Researcher: The target is the putative ATP-dependent zinc protease domain-containing protein from unclassified Candidatus Tectomicrobia.

Target sequence: MKGSLLAASLAALLHLAAAAAEKRVIGGVEEVILLPWGVRLPARIDTGAAGSSLDAREVRVAGKEVELRLAPEFGGRTMRLPILRWRTIKTPEGKGRRPVVRLEVCLGPERIVTEVNINDRSDLEHPFLAGRNLLAGRFVVDAERRQILPPQCPLGPRPR

Starting nanobody: QVQLQESGGGLVQAGGSLRLSCAASGNVFNIIYMGWYRQAPGKERELVAGIWIDGNPNYADSVKGRFTISRDNAKNTVYLQMNSLKPEDTAVYYCAVSTNFYASGASSLQYWGQGTQVTVSS

The predicted pose of the binder on its target:
Amino acid sequence: MKGSLLAASLAALLHLAAAAAEKRVIGGVEEVILLPWGVRLPARIDTGAAGSSLDAREVRVAGKEVELRLAPEFGGRTMRLPILRWRTIKTPEGKGRRPVVRLEVCLGPERIVTEVNINDRSDLEHPFLAGRNLLAGRFVVDAERRQILPPQCPLGPRPR
Amino acid sequence: QVQLQESGGGLVQAGGSLRLSCAASGNVFNIIYMGWYRQAPGKERELVAGIWIDGNPNYADSVKGRFTISRDNAKNTVYLQMNSLKPEDTAVYYCAVSTNFYASGASSLQYWGQGTQVTVSS
């Protein structure tokens, strides 16, 4: 088949497909911003995790909400969030359960509302874990690189 | 600092029923998990049943269908209804609680009661 019209139509379709398939490359560690507070956190980017998580201190369940405090290294902010549901986790020592909340997260140029498990341990170097529920359809991870896509979301003031 | 008070133990004939209660007092705002554990003479302490703050229960295989755990979050109290009791259920029953999300295993529990004796006669 040799029509210039066929070549032009195929080129247009390939151009649209390339644009639709193009995802931003991020490293294995990136900075995120939690909105609306503007809290900046180092995040592990983890394609092996289905869900995202936030490590916090002084986690307390109050009715249908969870209260938490971020570690002092990350500003120590107290947050109170509605619990969407509980998720069971398995450990070598038995079963645990984590509350799931909804957070708005800035990763690179993307402002993403997603579900986040609250972890009541605060000894991790990266208190936020960005799992597939945040990454899918948006990012490709280059495991060799770090901190290559800083947060660039256009909304909200940033704390100093 | 949580204090636990068990009640409801005693002597019962095989096939009978008992209901254990455990009330938590002190700093009770964040009791995520409440459970019952038992220890017979010469044996290791073992899980009987536990219940998470959202009402999700967990049972040892040996008691499924016979025992029912429940909790009243307003009273910070956990209950164990024990039906169809057998002599092998004879043990000291301990209430235990945790304020974290991760553990139903005995080594992970932070606070323990003094125990209440349950004796099932043939």

Modeller: Every structure and binding outcome here comes from computation, not experiment.

Researcher: Numbering sequentially along each chain, what does the binder mutant F101→Y/Y102→W do?

Modeller: In CDR3, F101 rests against target V59, V61, W86 and P99, while binder Y102 hydrogen-bonds to target R98 and N119. The pair is predicted to be severely damaging. No reliable pose emerges; the larger rings may not fit, but neither can be blamed alone.

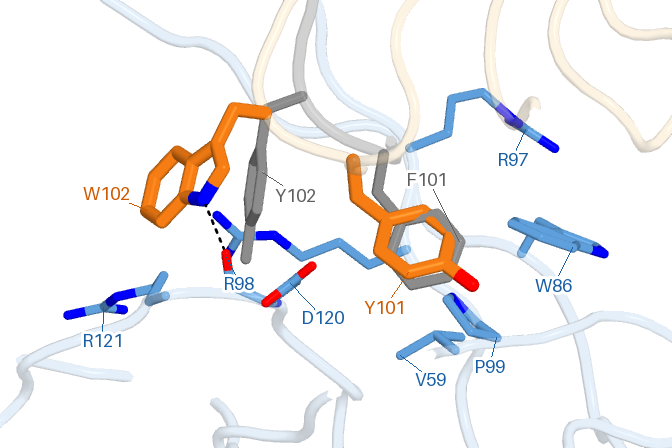
F101→Y/Y102→W near target W86, R98 and D120, with old side chains gray, new ones orange and target residues blue. These views use one predicted model apiece and draw its polar contacts as dashes; the text goes by what most predictions agree on, which may be fewer bonds.

Researcher: And N30→L/F101→Y?

Modeller: Besides altering F101, this replaces CDR1's N30, which hydrogen-bonds to the target backbone at V59 and V61. The prediction is again very damaging, with no dependable placement. Both mutants add a hydroxyl at 101, making it a suspect.

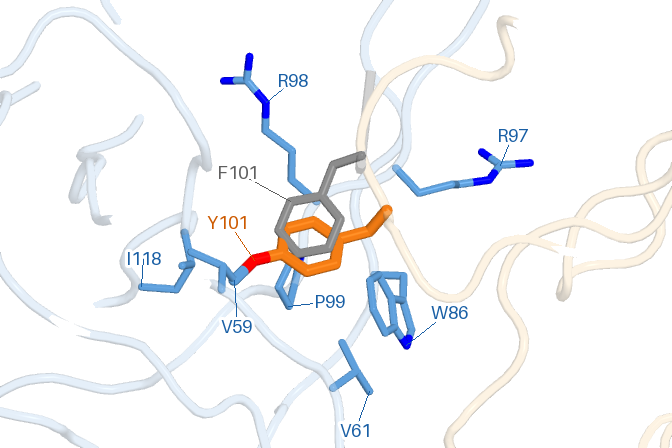
F101→Y beside target V59, V61, W86 and P99.

Researcher: What about N30→M/D54→Y?

Modeller: This changes N30 along with CDR2's D54, which lies against target W86 and forms a salt bridge with R97. It is predicted to be highly damaging. The pose is uncertain, though removing both polar anchors could explain the result.

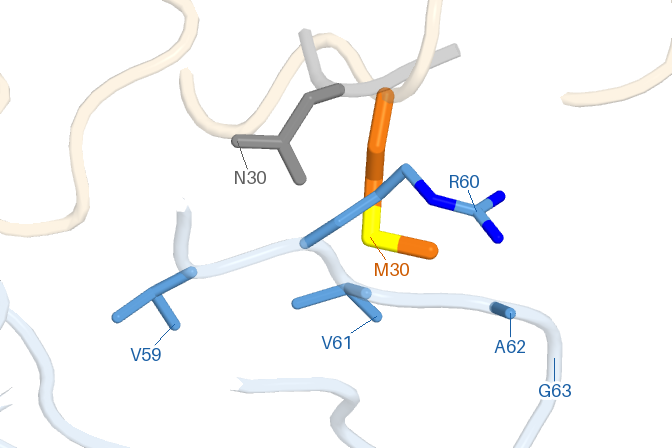
N30→M overlaid on the parent pose, near target V59, R60 and V61.

Researcher: What does D54→F do alone?

Modeller: Replacing the partner of target R97 is predicted to be severely damaging by itself. No convincing complex forms, suggesting that a ring beside target W86 cannot make up for the lost charge.

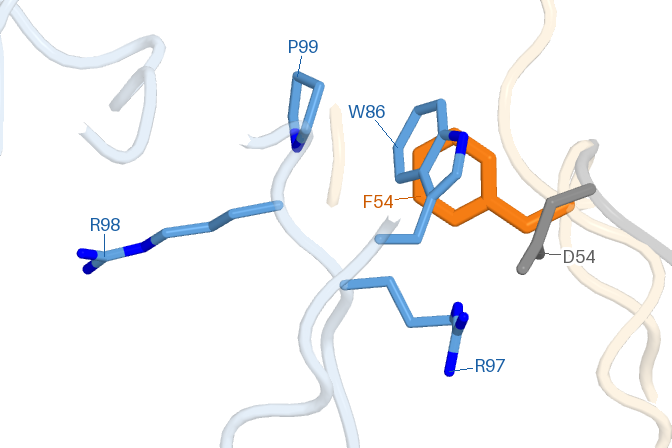
D54→F overlaid on the parent pose, near target W86 and R97.

Researcher: How does F101→Q fare?

Modeller: Exchanging the ring that covers target V59, V61, W86 and P99 is predicted to be damaging. Glutamine hydrogen-bonds to the backbone of target I118 and D120 but abandons those hydrophobic contacts, probably a poor trade. Binder S104 also loses its backbone pairing with target K95.

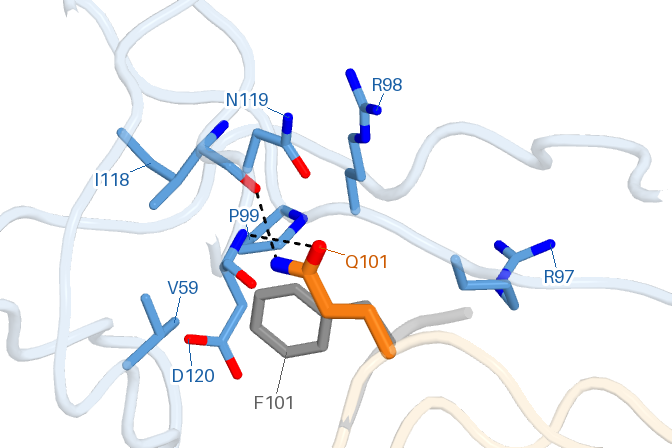
F101→Q among target R97, I118 and D120.

Researcher: And D54→M/S108→H?

Modeller: Binder D54 pairs with target R97, whereas CDR3's S108 only grazes target E93. The mutant is predicted to be very damaging and cannot be placed reliably. The missing carboxylate is the likelier cause.

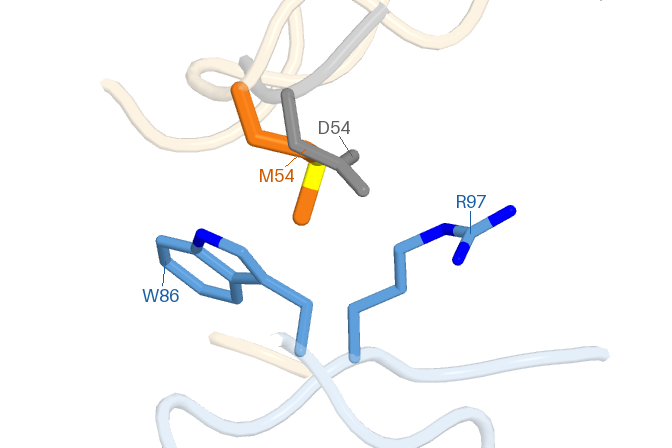
D54→M beside target W86 and R97.

Researcher: What happens with D54→Y/N58→Y?

Modeller: The same aspartate changes, together with CDR2's N58, which just brushes target K95. A severely damaging effect is predicted, without a trustworthy pose. Every mutant lacking D54 has fared this way, which suggests that its salt bridge matters.

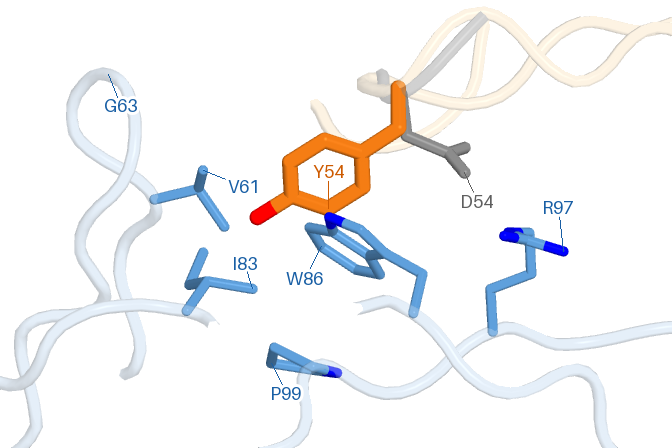
D54→Y overlaid on the parent pose, near target W86, R97 and P99.

Researcher: How about I32→V/N56→D?

Modeller: CDR1's I32 touches target V61, and CDR2's N56 leans on target R97. Together the mutations are predicted to be damaging. D56 gains a salt bridge to target R97, but the shorter V32 leaves target V61, and binder Y102 loses its hydrogen bond to target N119. Those losses may outweigh the new pairing.

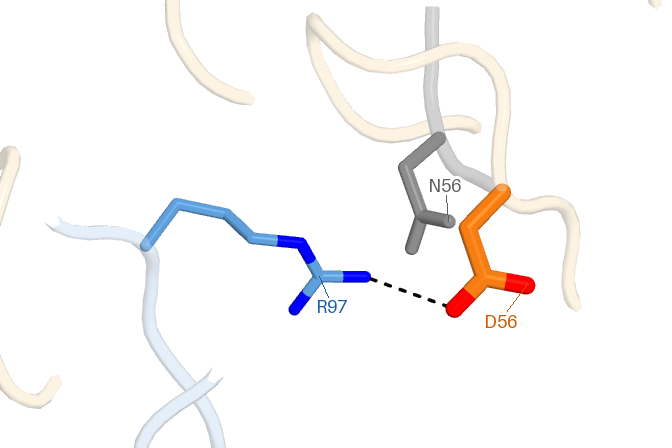
N56→D beside target R97.

Researcher: And I53→Y/F101→E?

Modeller: CDR2's I53 and CDR3's F101 both contact target V61 and W86. This mutant is predicted to be highly damaging, and its placement is unresolved. A charge on that hydrophobic surface, crowding by tyrosine, or both could be responsible.

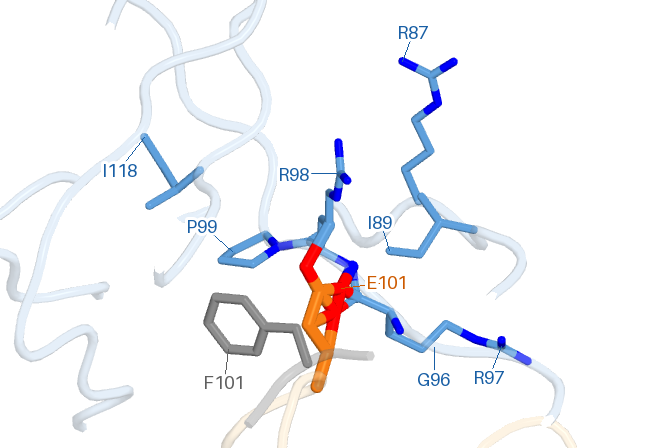
F101→E near target R97, R98 and P99.

Researcher: What does N30→S/T99→H do?

Modeller: Binder N30 bonds to the backbone of target V59 and V61, while CDR3's T99 scarcely reaches target D120. The pair is predicted to be advantageous and enters the parent sequence. S30 keeps the bond to target V61, H99 skims target V59, and binder F29 now meets target A62. A smaller polar residue may let CDR1 settle closer, although neither mutation is isolated.

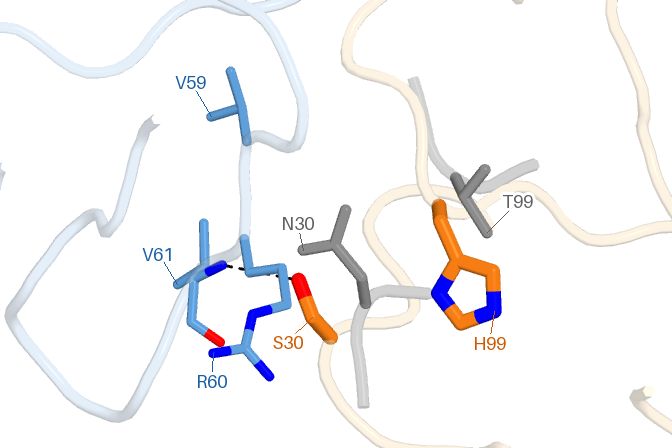
N30→S/T99→H near target V59, R60 and V61.

Researcher: On that parent sequence, what about S104→N?

Modeller: CDR3's S104 hydrogen-bonds to the backbone of target K95. Asparagine is predicted to be tolerated, with essentially no change. It keeps those bonds and adds some packing, apparently worth little, so the parent sequence retains serine.

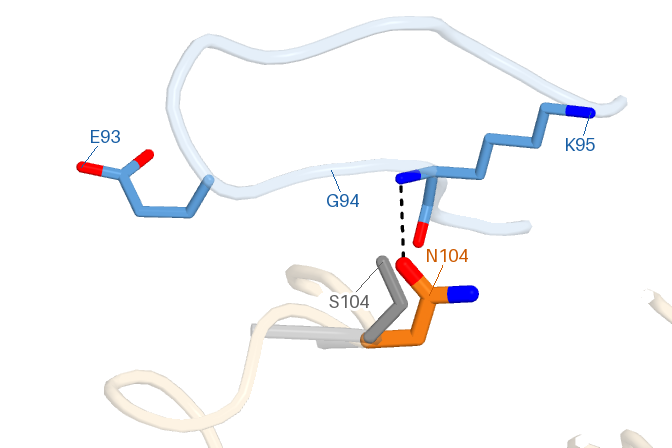
S104→N beside target E93, G94 and K95.

Researcher: And N58→D?

Modeller: In the current parent sequence, N58 hydrogen-bonds to target K95. The mutation is predicted to be advantageous and is carried forward. Aspartate lies against the lysine and forms a salt bridge, probably helping because it adds a complementary charge with almost no change in shape.

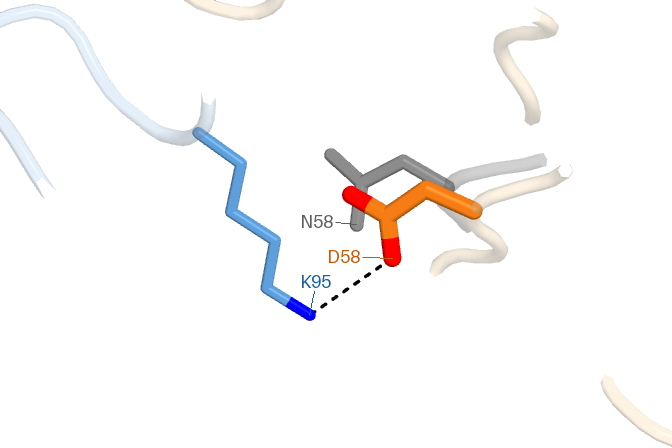
N58→D beside target K95.

Researcher: How does I53→L/S104→T fare?

Modeller: Binder I53 contacts target V61 and W86, and binder S104 holds the backbone of target K95. These conservative swaps are predicted to be severely damaging. Leucine loses W86, while threonine keeps only the backbone-to-backbone bond with K95. Altered branching could spoil the fit at either site.

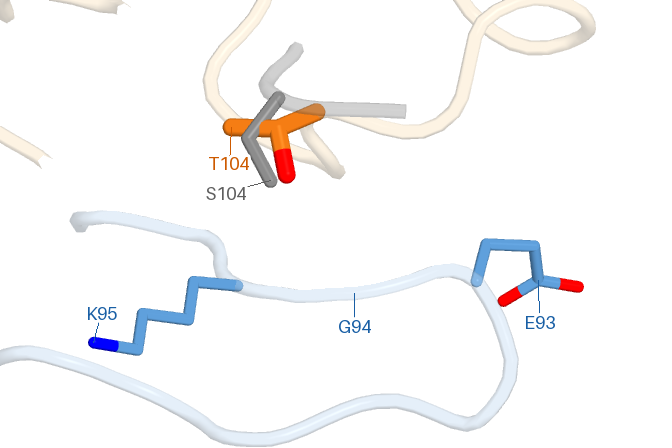
S104→T near target E93, G94 and K95.

Researcher: What about F101→N?

Modeller: Here F101 nestles against target V59, W86, P99 and I118, and its backbone bonds to target R97 and D120. The prediction is damaging. Asparagine touches target R97 and R98 and bonds to the I118 backbone, but loses the hydrophobic contacts and the earlier bonds. Like glutamine, it seems too polar for this surface.

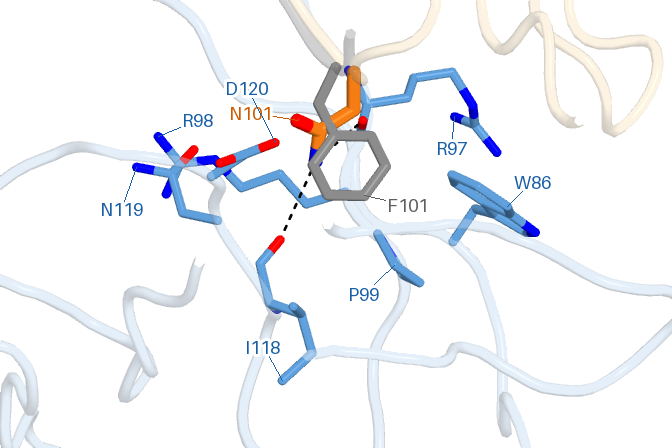
F101→N among target W86, R97, R98 and I118.

Researcher: And N56→D/S104→T?

Modeller: Binder N56 rests on target R97, and binder S104 bonds to target K95. The combination is predicted to be very damaging. D56 again makes its salt bridge, but T104 drops a hydrogen bond and binder F101 loses target I118. Since asparagine is tolerated at 104, threonine's branching close to the backbone may be the problem, though it never appears alone.

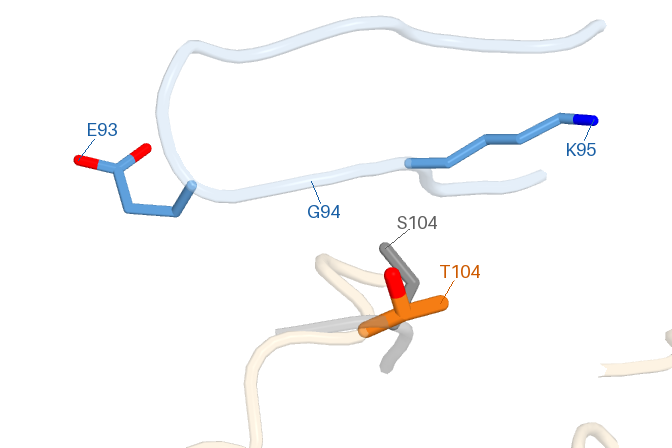
S104→T beside target E93, G94 and K95.

Researcher: What does F101→L/A103→G do?

Modeller: Binder F101 covers the patch around target V59, W86 and P99, while CDR3's A103 lightly touches target K95. This pair is predicted to be advantageous and joins the parent sequence. Leucine keeps target V59 and P99, gives up W86, and bonds through its backbone to R98 and D120. G103 grazes target K95 and G96, and binder G105 loses its bond to target E93. The contacts alone do not explain the gain. Glycine may let the loop adjust around a still-hydrophobic residue, but the credit cannot be divided.

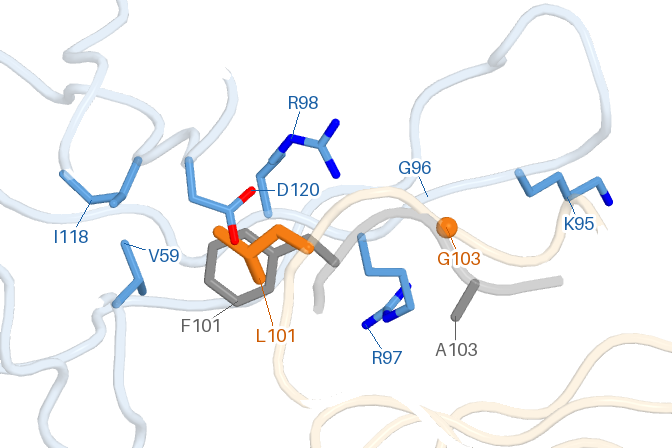
F101→L/A103→G near target V59, K95, R98 and D120.

Researcher: Which design is best overall?

Modeller: The one carrying N30→S/N58→D/T99→H/F101→L/A103→G is predicted to be far better than the start, with a confidently modelled interface.

Final sequence: QVQLQESGGGLVQAGGSLRLSCAASGNVFSIIYMGWYRQAPGKERELVAGIWIDGNPDYADSVKGRFTISRDNAKNTVYLQMNSLKPEDTAVYYCAVSHNLYGSGASSLQYWGQGTQVTVSS

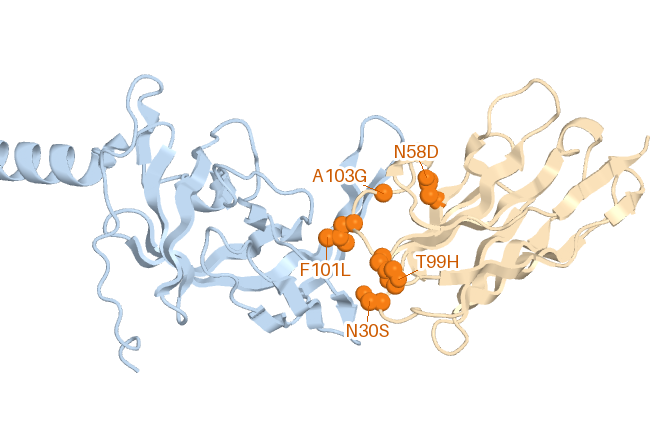
The final complex, with the target pale blue, the binder pale orange and the mutated side chains as orange spheres.

Researcher: What does this target want from a binder?

Modeller: The predictions favor aspartates at binder 54 and 58, facing target R97 and K95, with binder W52 lying along the same strand. They favor hydrophobic side chains at binder 32, 53 and 101 against target V59, V61, W86 and P99, ideally leucine at 101 paired with glycine at 103. Small polar residues suit the exposed target backbone: serine at binder 30, introduced with H99, and serine or asparagine at 104. Binder Y102 stays against target D120 and R121.

They disfavor hydrophobic replacements for binder D54 and polar amides at 101. Tyrosine or glutamate at 101, threonine at 104, aspartate at 56 and replacements for I53 also look risky, although that evidence comes only from paired mutations.